# A nanobody against an Actinoplanes WYL domain-containing protein

A proline in a loop of this WYL domain-containing protein from Actinoplanes lies at the center of the binding site. Its ring offers a nonpolar surface and its carbonyl a hydrogen-bond acceptor, with helices and an N-terminal strand nearby. The binding outcomes that follow, like the structures, are computed predictions rather than measurements.

Target sequence: MRRGVGEATWRYRARVVVEAPADHVRSRLPIPVDVEELGEQRCAFSPGSDHPEMLALYPGMLGADFTVAGAPEVVAVLDRLADRYRRASDASHGRL

Starting nanobody: QVQLQESGGGLVQAGGSLRLSCAASGRAFLFLDLGWYRQAPGKERELVATINPFGSTNYADSVRGRFTIARDNAKNTVYLQMNSLNPEDTAVYYCNAILRHINRPEYYDYWGQGTQVTVSS

Here is the predicted structure of the unmutated complex.
Amino acid sequence: MRRGVGEATWRYRARVVVEAPADHVRSRLPIPVDVEELGEQRCAFSPGSDHPEMLALYPGMLGADFTVAGAPEVVAVLDRLADRYRRASDASHGRL
Amino acid sequence: QVQLQESGGGLVQAGGSLRLSCAASGRAFLFLDLGWYRQAPGKERELVATINPFGSTNYADSVRGRFTIARDNAKNTVYLQMNSLNPEDTAVYYCNAILRHINRPEYYDYWGQGTQVTVSS
């Protein structure tokens, strides 16, 4: 195995506040991350990516409530995902 | 950590095809930027193809239309399908993976050991 370290600039950034301990976030994400502790049951991290969809995926993996502040493109992805999930859920409940 | 293992290289006649495979270890596969590079004797290593986590691809001009990169997330594997091979494609082909730090501008790259492709005239 060979590893190098370089630097890259991200096109999009967001700040994610998570209603869970910092170690919860570190253990759930399979990639390196810095997490800020905000309390025993609250933390934040500030992900970057060239793809705003990735910034929705990171918090989506956590299984905890979160809020996001970021570029309009990130918010737009979250809005589309919310609509998609709501439609999926409505279809399931509508079969009662 | 990510470990990469290439396979599928060999000797092929001009006009023929080969498919290279690269198996990646670890839990981070879905987040990897994956690629193939090649190095012919006496030349610098050059980009052949890349594929990002969302399936968006990029190709060197010399291979566009002949080579296809694909990822199989269920098998943690990236492929390079090489068609219409010519002797200029003779090189050692290397699998590459890039894992980016979530919040710092840092990244880590990983390389396989390479697999030889030889195209006979």

Numbering runs sequentially along each chain and follows no antibody scheme. The nanobody's CDR3 reaches over that proline, target Pro32, and runs alongside the target's N-terminal strand, while CDR1 and CDR2 meet the helix bearing target Met54. Each step alters the baseline, the best nanobody so far, and is compared with it.

## The rim of the site

Step 1 combines Ala28→Leu in CDR1 with Arg100→Gln in CDR3. The alanine only grazes target Pro30 and Ile31, and the arginine lies against target Trp10. The variant ranks worse. It has no reliable modelled pose, so added bulk at 28 cannot be separated from lost charge at 100.

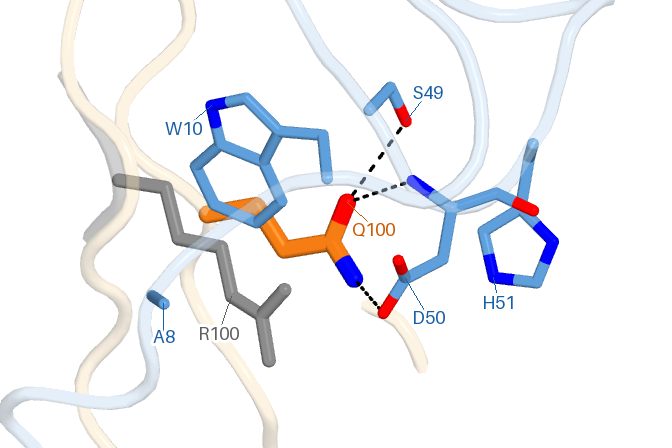
Arg100→Gln near target Trp10 and Asp50, with the old side chain gray, the new one orange and target residues blue. Throughout, dashed lines are the polar contacts of just the one model drawn; a bond that most other predictions lack is treated as absent in the text.

Step 2 makes Tyr108→Arg in CDR3, where the ring rests on target Arg3, Val5 and Pro32. The substitution is predicted to be neutral. The arginine keeps only the contact with Arg3, despite their like charges, suggesting that the ring's packing contributes little. The baseline retains tyrosine.

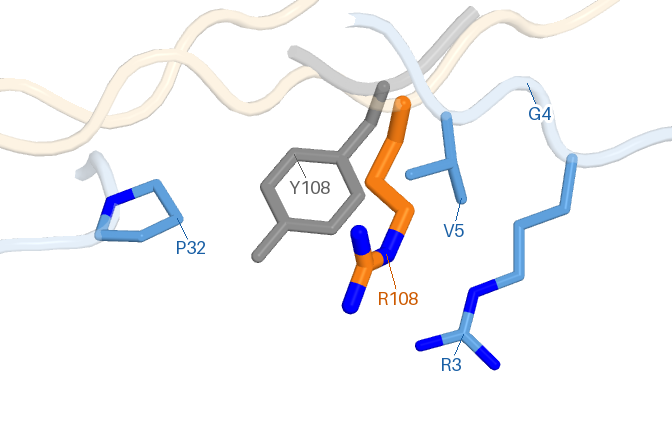
Tyr108→Arg beside target Arg3, Val5 and Pro32.

## The helical patch and the flanks of CDR3

Step 3 pairs Phe31→Leu with Asn103→Arg. Phe31, in CDR1, fills a hydrophobic patch formed by target Pro30, Ile31, Met54, Tyr58 and Met61. Asn103, in CDR3, touches target Asp34 and hydrogen-bonds to its backbone, while its own backbone bonds to target Arg13. Computed binding goes down sharply, and no dependable pose emerges. Leucine may underfill the patch, or arginine may be too long for its place.

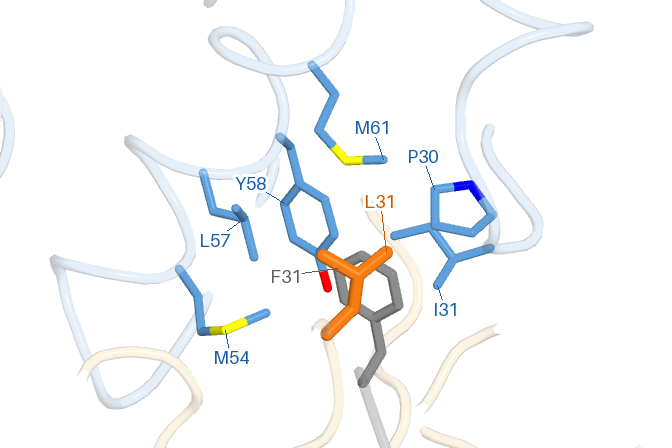
Phe31→Leu among target Pro30, Ile31, Met54, Tyr58 and Met61.

Step 4 tries Tyr108→Ile, again replacing the ring on target Arg3, Val5 and Pro32. The design ranks about level with the baseline and is not kept. Isoleucine touches target Met1 instead, and the neighboring backbone bonds shift: binder Pro105 pairs with target Gly6 rather than Ala8, and binder Tyr107 with target Gly4. This stretch seems able to compensate by sliding along the strand.

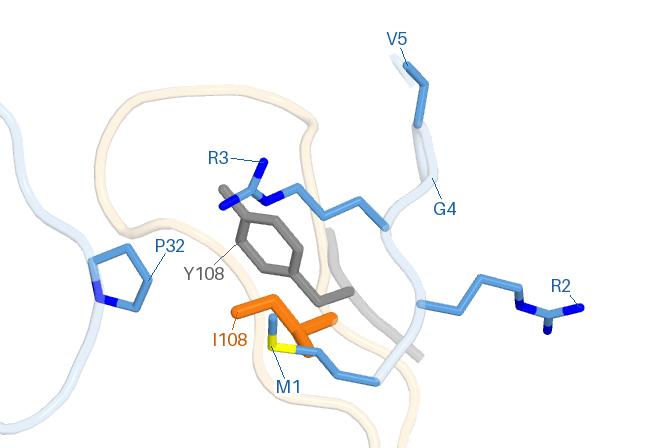
Tyr108→Ile near target Met1, Arg3, Val5 and Pro32.

## The loop around target Asp34

Step 5 makes Asn103→Trp alone, replacing the small amide that bonds to the backbone of target Asp34. The nanobody is predicted to bind far worse and cannot be placed with confidence. A rigid indole is probably too large for this turn of CDR3.

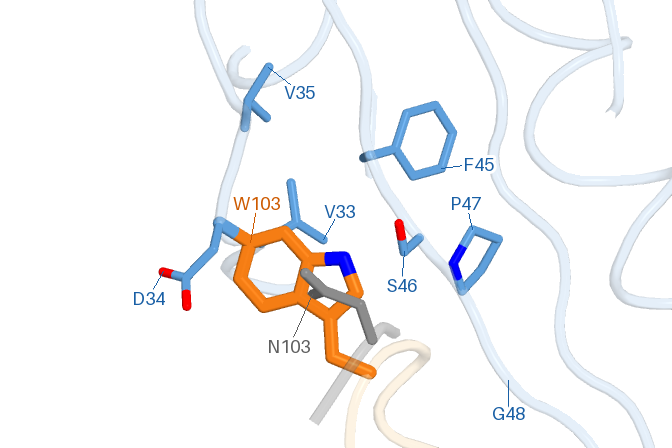
Asn103→Trp near target Asp34, Phe45, Ser46 and Pro47.

In step 6, Asn103→Gly removes the same Asp34-facing side chain altogether. Computed binding is essentially unchanged, and asparagine stays. Glycine loses the Asp34 contacts but keeps the backbone bond to target Arg13, while the strand pairing shifts as in step 4. An empty space here appears easier to accommodate than a bulky group.

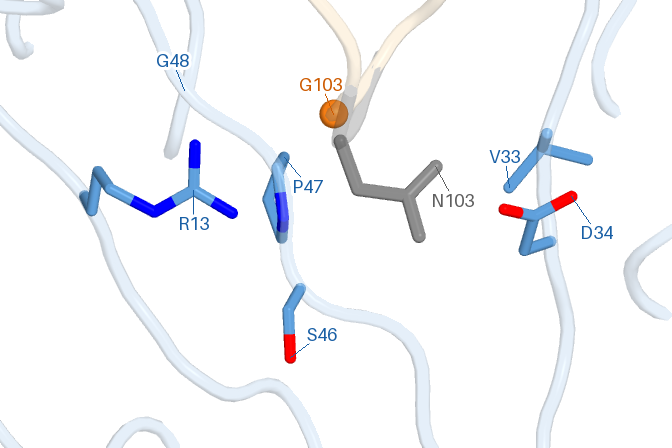
Asn103→Gly near target Arg13 and Asp34.

Step 7 joins Asn103→Leu, beside target Asp34, with Pro105→Ile, where the proline touches target Ala8 and pairs with its backbone. The combination is predicted to impair binding severely, leaving no trustworthy pose. Leucine cannot make the amide's hydrogen bond and may fit poorly, while losing proline may loosen the loop. Either could be responsible.

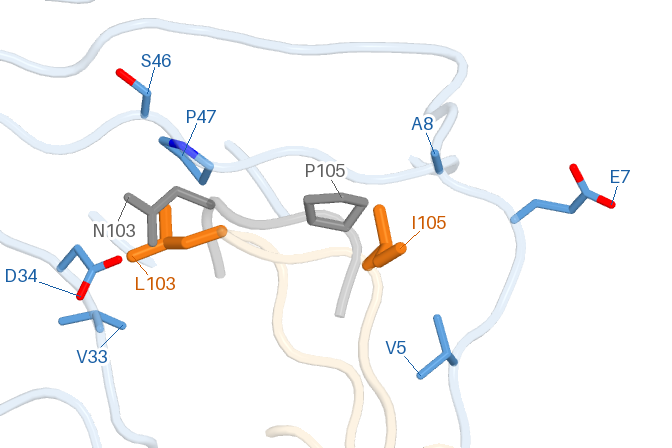
Asn103→Leu and Pro105→Ile near target Ala8, Asp34 and Ser46.

Step 8 introduces His101→Arg and Arg104→Lys in CDR3. The histidine lies along target Pro32, Val33 and Asp34, and the arginine forms a salt bridge with Asp34. This pair ranks far worse and yields no convincing complex. Positive charge is preserved at 104, so the shape of one or both side chains may matter more than charge alone.

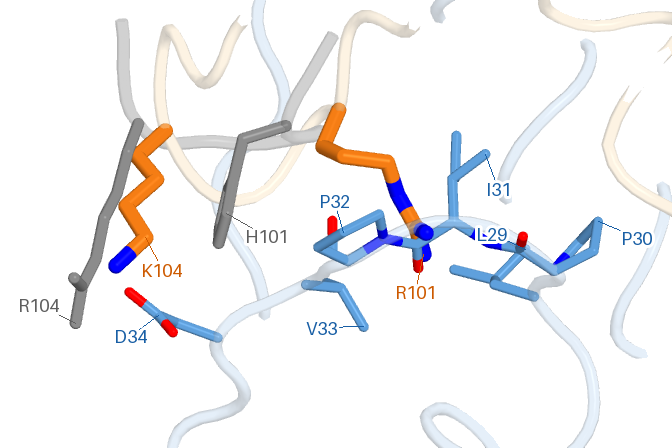
His101→Arg and Arg104→Lys, laid onto the earlier design's pose, near target Pro32, Val33 and Asp34.

## The target's N-terminal strand

Step 9 makes Asp109→Trp in CDR3. The aspartate hydrogen-bonds to the backbone of target Gly4 through both its main chain and its side chain. The substitution is predicted to improve binding and enters the baseline. Tryptophan keeps the main-chain bond and spreads over target Met1 through Val5, and binder Trp111 gains a backbone bond with target Arg2. Because glycine leaves the strand uncovered, a broad ring can plausibly lie flat there and steady the pairing.

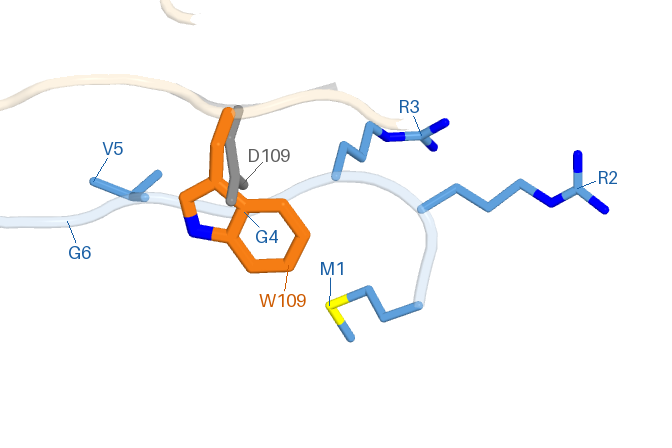
Asp109→Trp along target Met1 to Gly6.

Step 10 alters the tryptophan's neighbors with Tyr108→His and Tyr110→Gln. The first tyrosine now touches target Val5 and Pro32, and the second target Arg3. Computed binding falls steeply, with no secure pose. The earlier tolerance at 108 casts suspicion on the loss of Tyr110, although histidine is untested alone and the baseline has since changed.

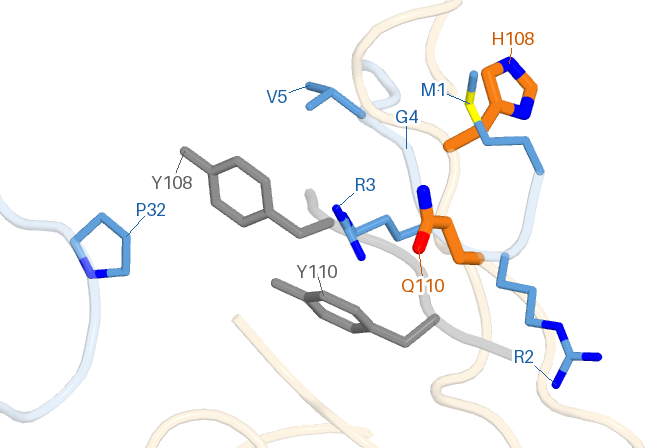
Tyr108→His and Tyr110→Gln, laid onto the earlier design's pose, near target Arg3, Val5 and Pro32.

## The central loops and their supports

Step 11 combines Arg100→Phe with Asn103→Arg. In this baseline, Arg100 lies on target Trp10 and forms a salt bridge with target Asp50, while Asn103 sits against target Val33 and Asp34. The pair is predicted to be strongly deleterious, and its placement is uncertain. Arginine at 103 has now appeared twice with a large loss, consistent with crowding, though never in isolation.

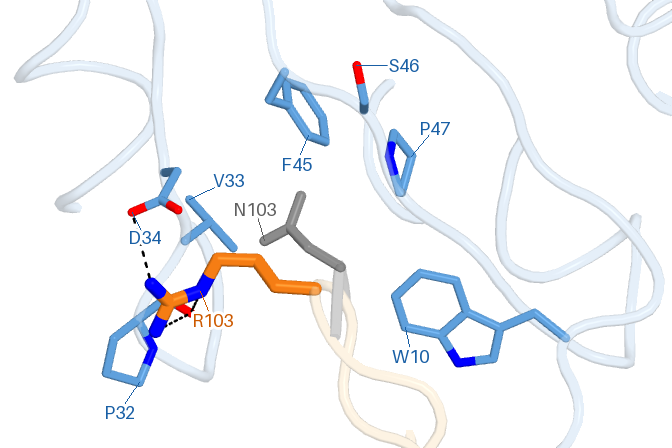
Asn103→Arg near target Val33, Asp34, Phe45 and Ser46.

Step 12 makes Leu32→Pro in CDR1 together with Trp109→Asp. The leucine has no stable target contact, whereas the tryptophan covers target Met1 through Val5. The variant ranks far worse and lacks a credible pose. Restoring aspartate alone would simply recreate the starting nanobody, which has one, so proline probably adds damage of its own, perhaps by distorting the backbone next to binder Phe31.

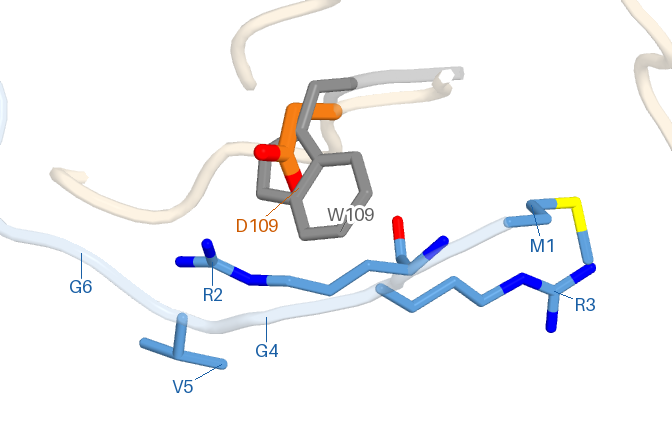
Trp109→Asp along target Met1 to Gly6.

Step 13 brings Arg100→Tyr and Ile102→Phe. Arg100 meets target Trp10 and Asp50. Ile102, in CDR3, occupies a pocket lined by target Leu29, Ile31, Val33, Phe45, Pro47 and Tyr58, and pairs its backbone with target Pro32 and Gly48. The design is predicted to bind much worse, with no well-defined pose. Phenylalanine may overfill the pocket, though tyrosine's share is unknown.

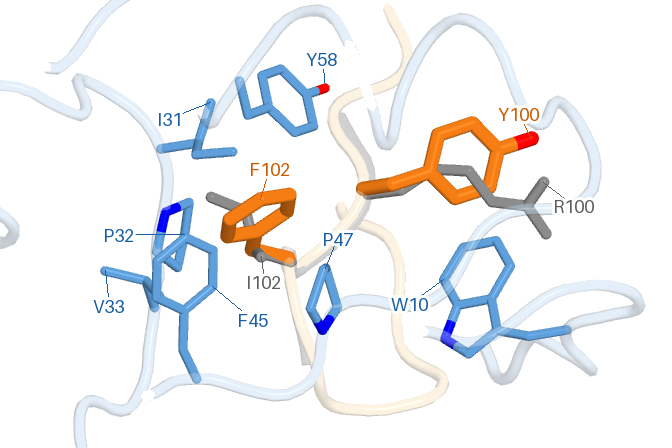
Ile102→Phe and Arg100→Tyr near target Trp10, Ile31, Phe45, Pro47 and Tyr58.

Step 14 couples Arg100→Pro with Asn103→Thr, replacing the side chains that meet target Trp10 and Asp50, and target Val33 and Asp34, respectively. Computed binding goes up greatly, and both substitutions are carried forward. Threonine hydrogen-bonds to the side chain and backbone of Asp34 and nestles against target Phe45 and Ser46. Proline merely brushes target Ile31, Pro32 and Tyr58, so the Asp50 salt bridge proves dispensable here. Threonine's compact fit and proline's stiffening of the loop may both help, but neither is tested alone.

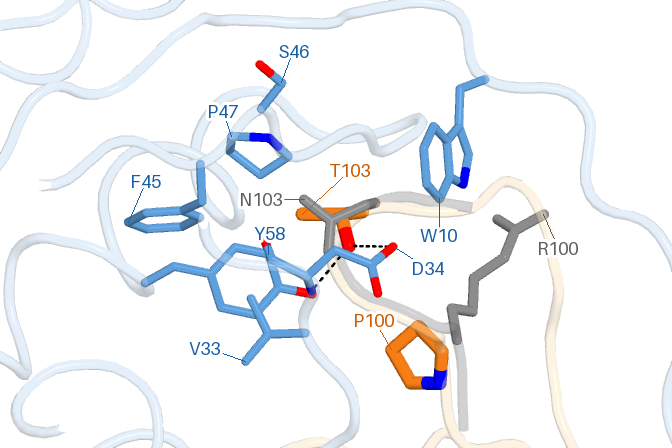
Asn103→Thr and Arg100→Pro near target Asp34, Phe45, Ser46 and Tyr58.

## The pocket and the strand

Step 15 makes Pro100→Leu and Trp109→Asn. The proline lightly touches target Ile31, Pro32 and Tyr58, and the tryptophan lies along the target's N-terminal strand. The variant ranks far worse. Leucine only skims target Pro32, and asparagine scarcely reaches target Met1, losing the backbone bond to Gly4. The uncovered strand is a likely cause, possibly compounded by a more flexible loop.

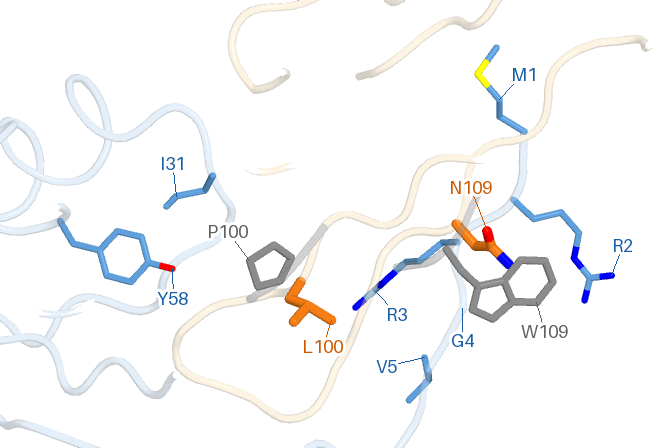
Trp109→Asn and Pro100→Leu near target Met1, Gly4, Ile31 and Tyr58.

Step 16 pairs Leu99→His with Ile102→Val in CDR3. Leu99 touches target Ile31, and Ile102 fills the pocket between target Leu29, Phe45 and Tyr58. Together they are predicted to be beneficial, and both join the baseline. Histidine keeps the Ile31 contact. Valine no longer reaches Leu29 but retains the other pocket contacts and backbone bonds, while binder Pro100 settles against Ile31. The loop may seat more closely, although the contacts do not clearly explain the gain or assign it to either substitution.

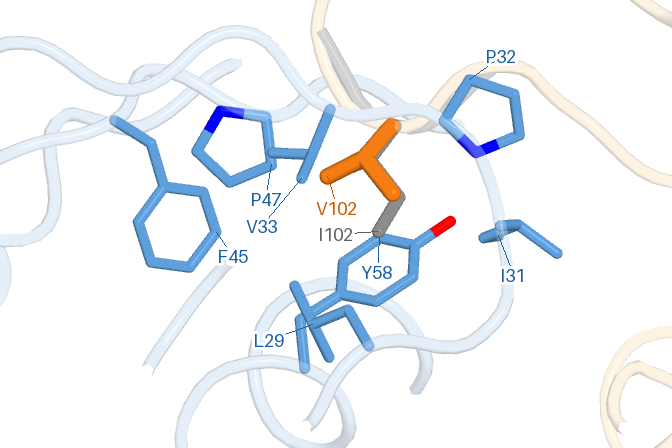
Ile102→Val among target Leu29, Ile31, Val33, Phe45, Pro47 and Tyr58.

Step 17 restores starting residues with Thr103→Asn and Trp109→Asp. The threonine bonds to target Asp34 and touches Phe45 and Ser46, and the tryptophan covers target Arg2 through Val5. The reversions are predicted to impair binding greatly and are discarded. Asparagine still bonds to the Asp34 backbone but loses the bond to its side chain and the contacts with Phe45 and Ser46. Aspartate only grazes target Arg3. Both sites appear to loosen, in unknown proportion.

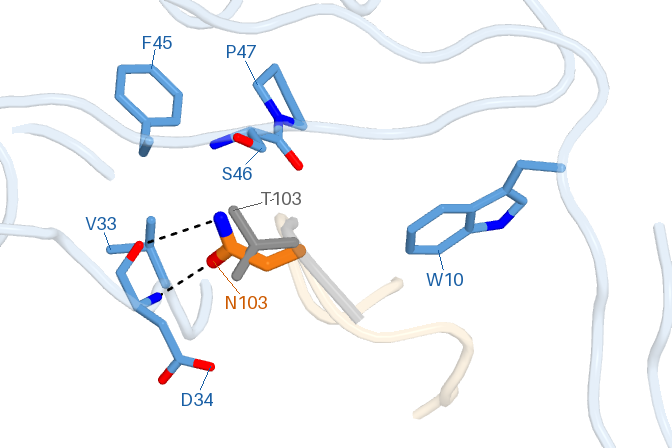
Thr103→Asn near target Asp34, Phe45 and Ser46.

## What the target asks of a binder

The best design comes from step 16 and carries Leu99→His, Arg100→Pro, Ile102→Val, Asn103→Thr and Asp109→Trp. It ranks far better than the starting nanobody, and its interface is predicted with confidence.

Final nanobody: QVQLQESGGGLVQAGGSLRLSCAASGRAFLFLDLGWYRQAPGKERELVATINPFGSTNYADSVRGRFTIARDNAKNTVYLQMNSLNPEDTAVYYCNAIHPHVTRPEYYWYWGQGTQVTVSS

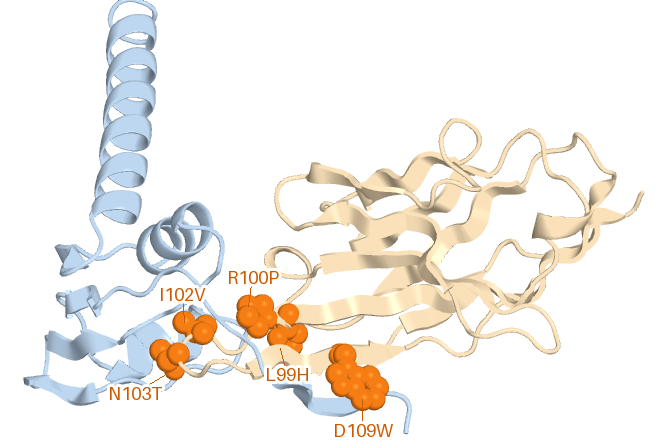
The whole final complex, with the target pale blue, the binder pale orange and the side chains that differ from the start as orange spheres.

The predictions favor a CDR3 that pairs its backbone with the target and matches side-chain size to each spot. Binder position 109 suits a broad aromatic over target Arg2 through Val5, the only gain isolated by a single substitution. Position 102 suits a compact branched hydrophobe in the pocket by target Phe45 and Tyr58. Position 103 suits a small polar residue beside target Asp34, with threonine favored in the company of Pro100. His99 is favored alongside Val102.

Binder Phe31 on the helical patch, His101 and Arg104 by target Asp34, and Tyr110 on target Arg3 are worth keeping, although the evidence comes from paired substitutions. Position 108 is comparatively permissive in the starting design. The predictions argue against bulk at 103 and small polar residues at 109, and more tentatively against an aromatic ring at 102 or proline at binder position 32.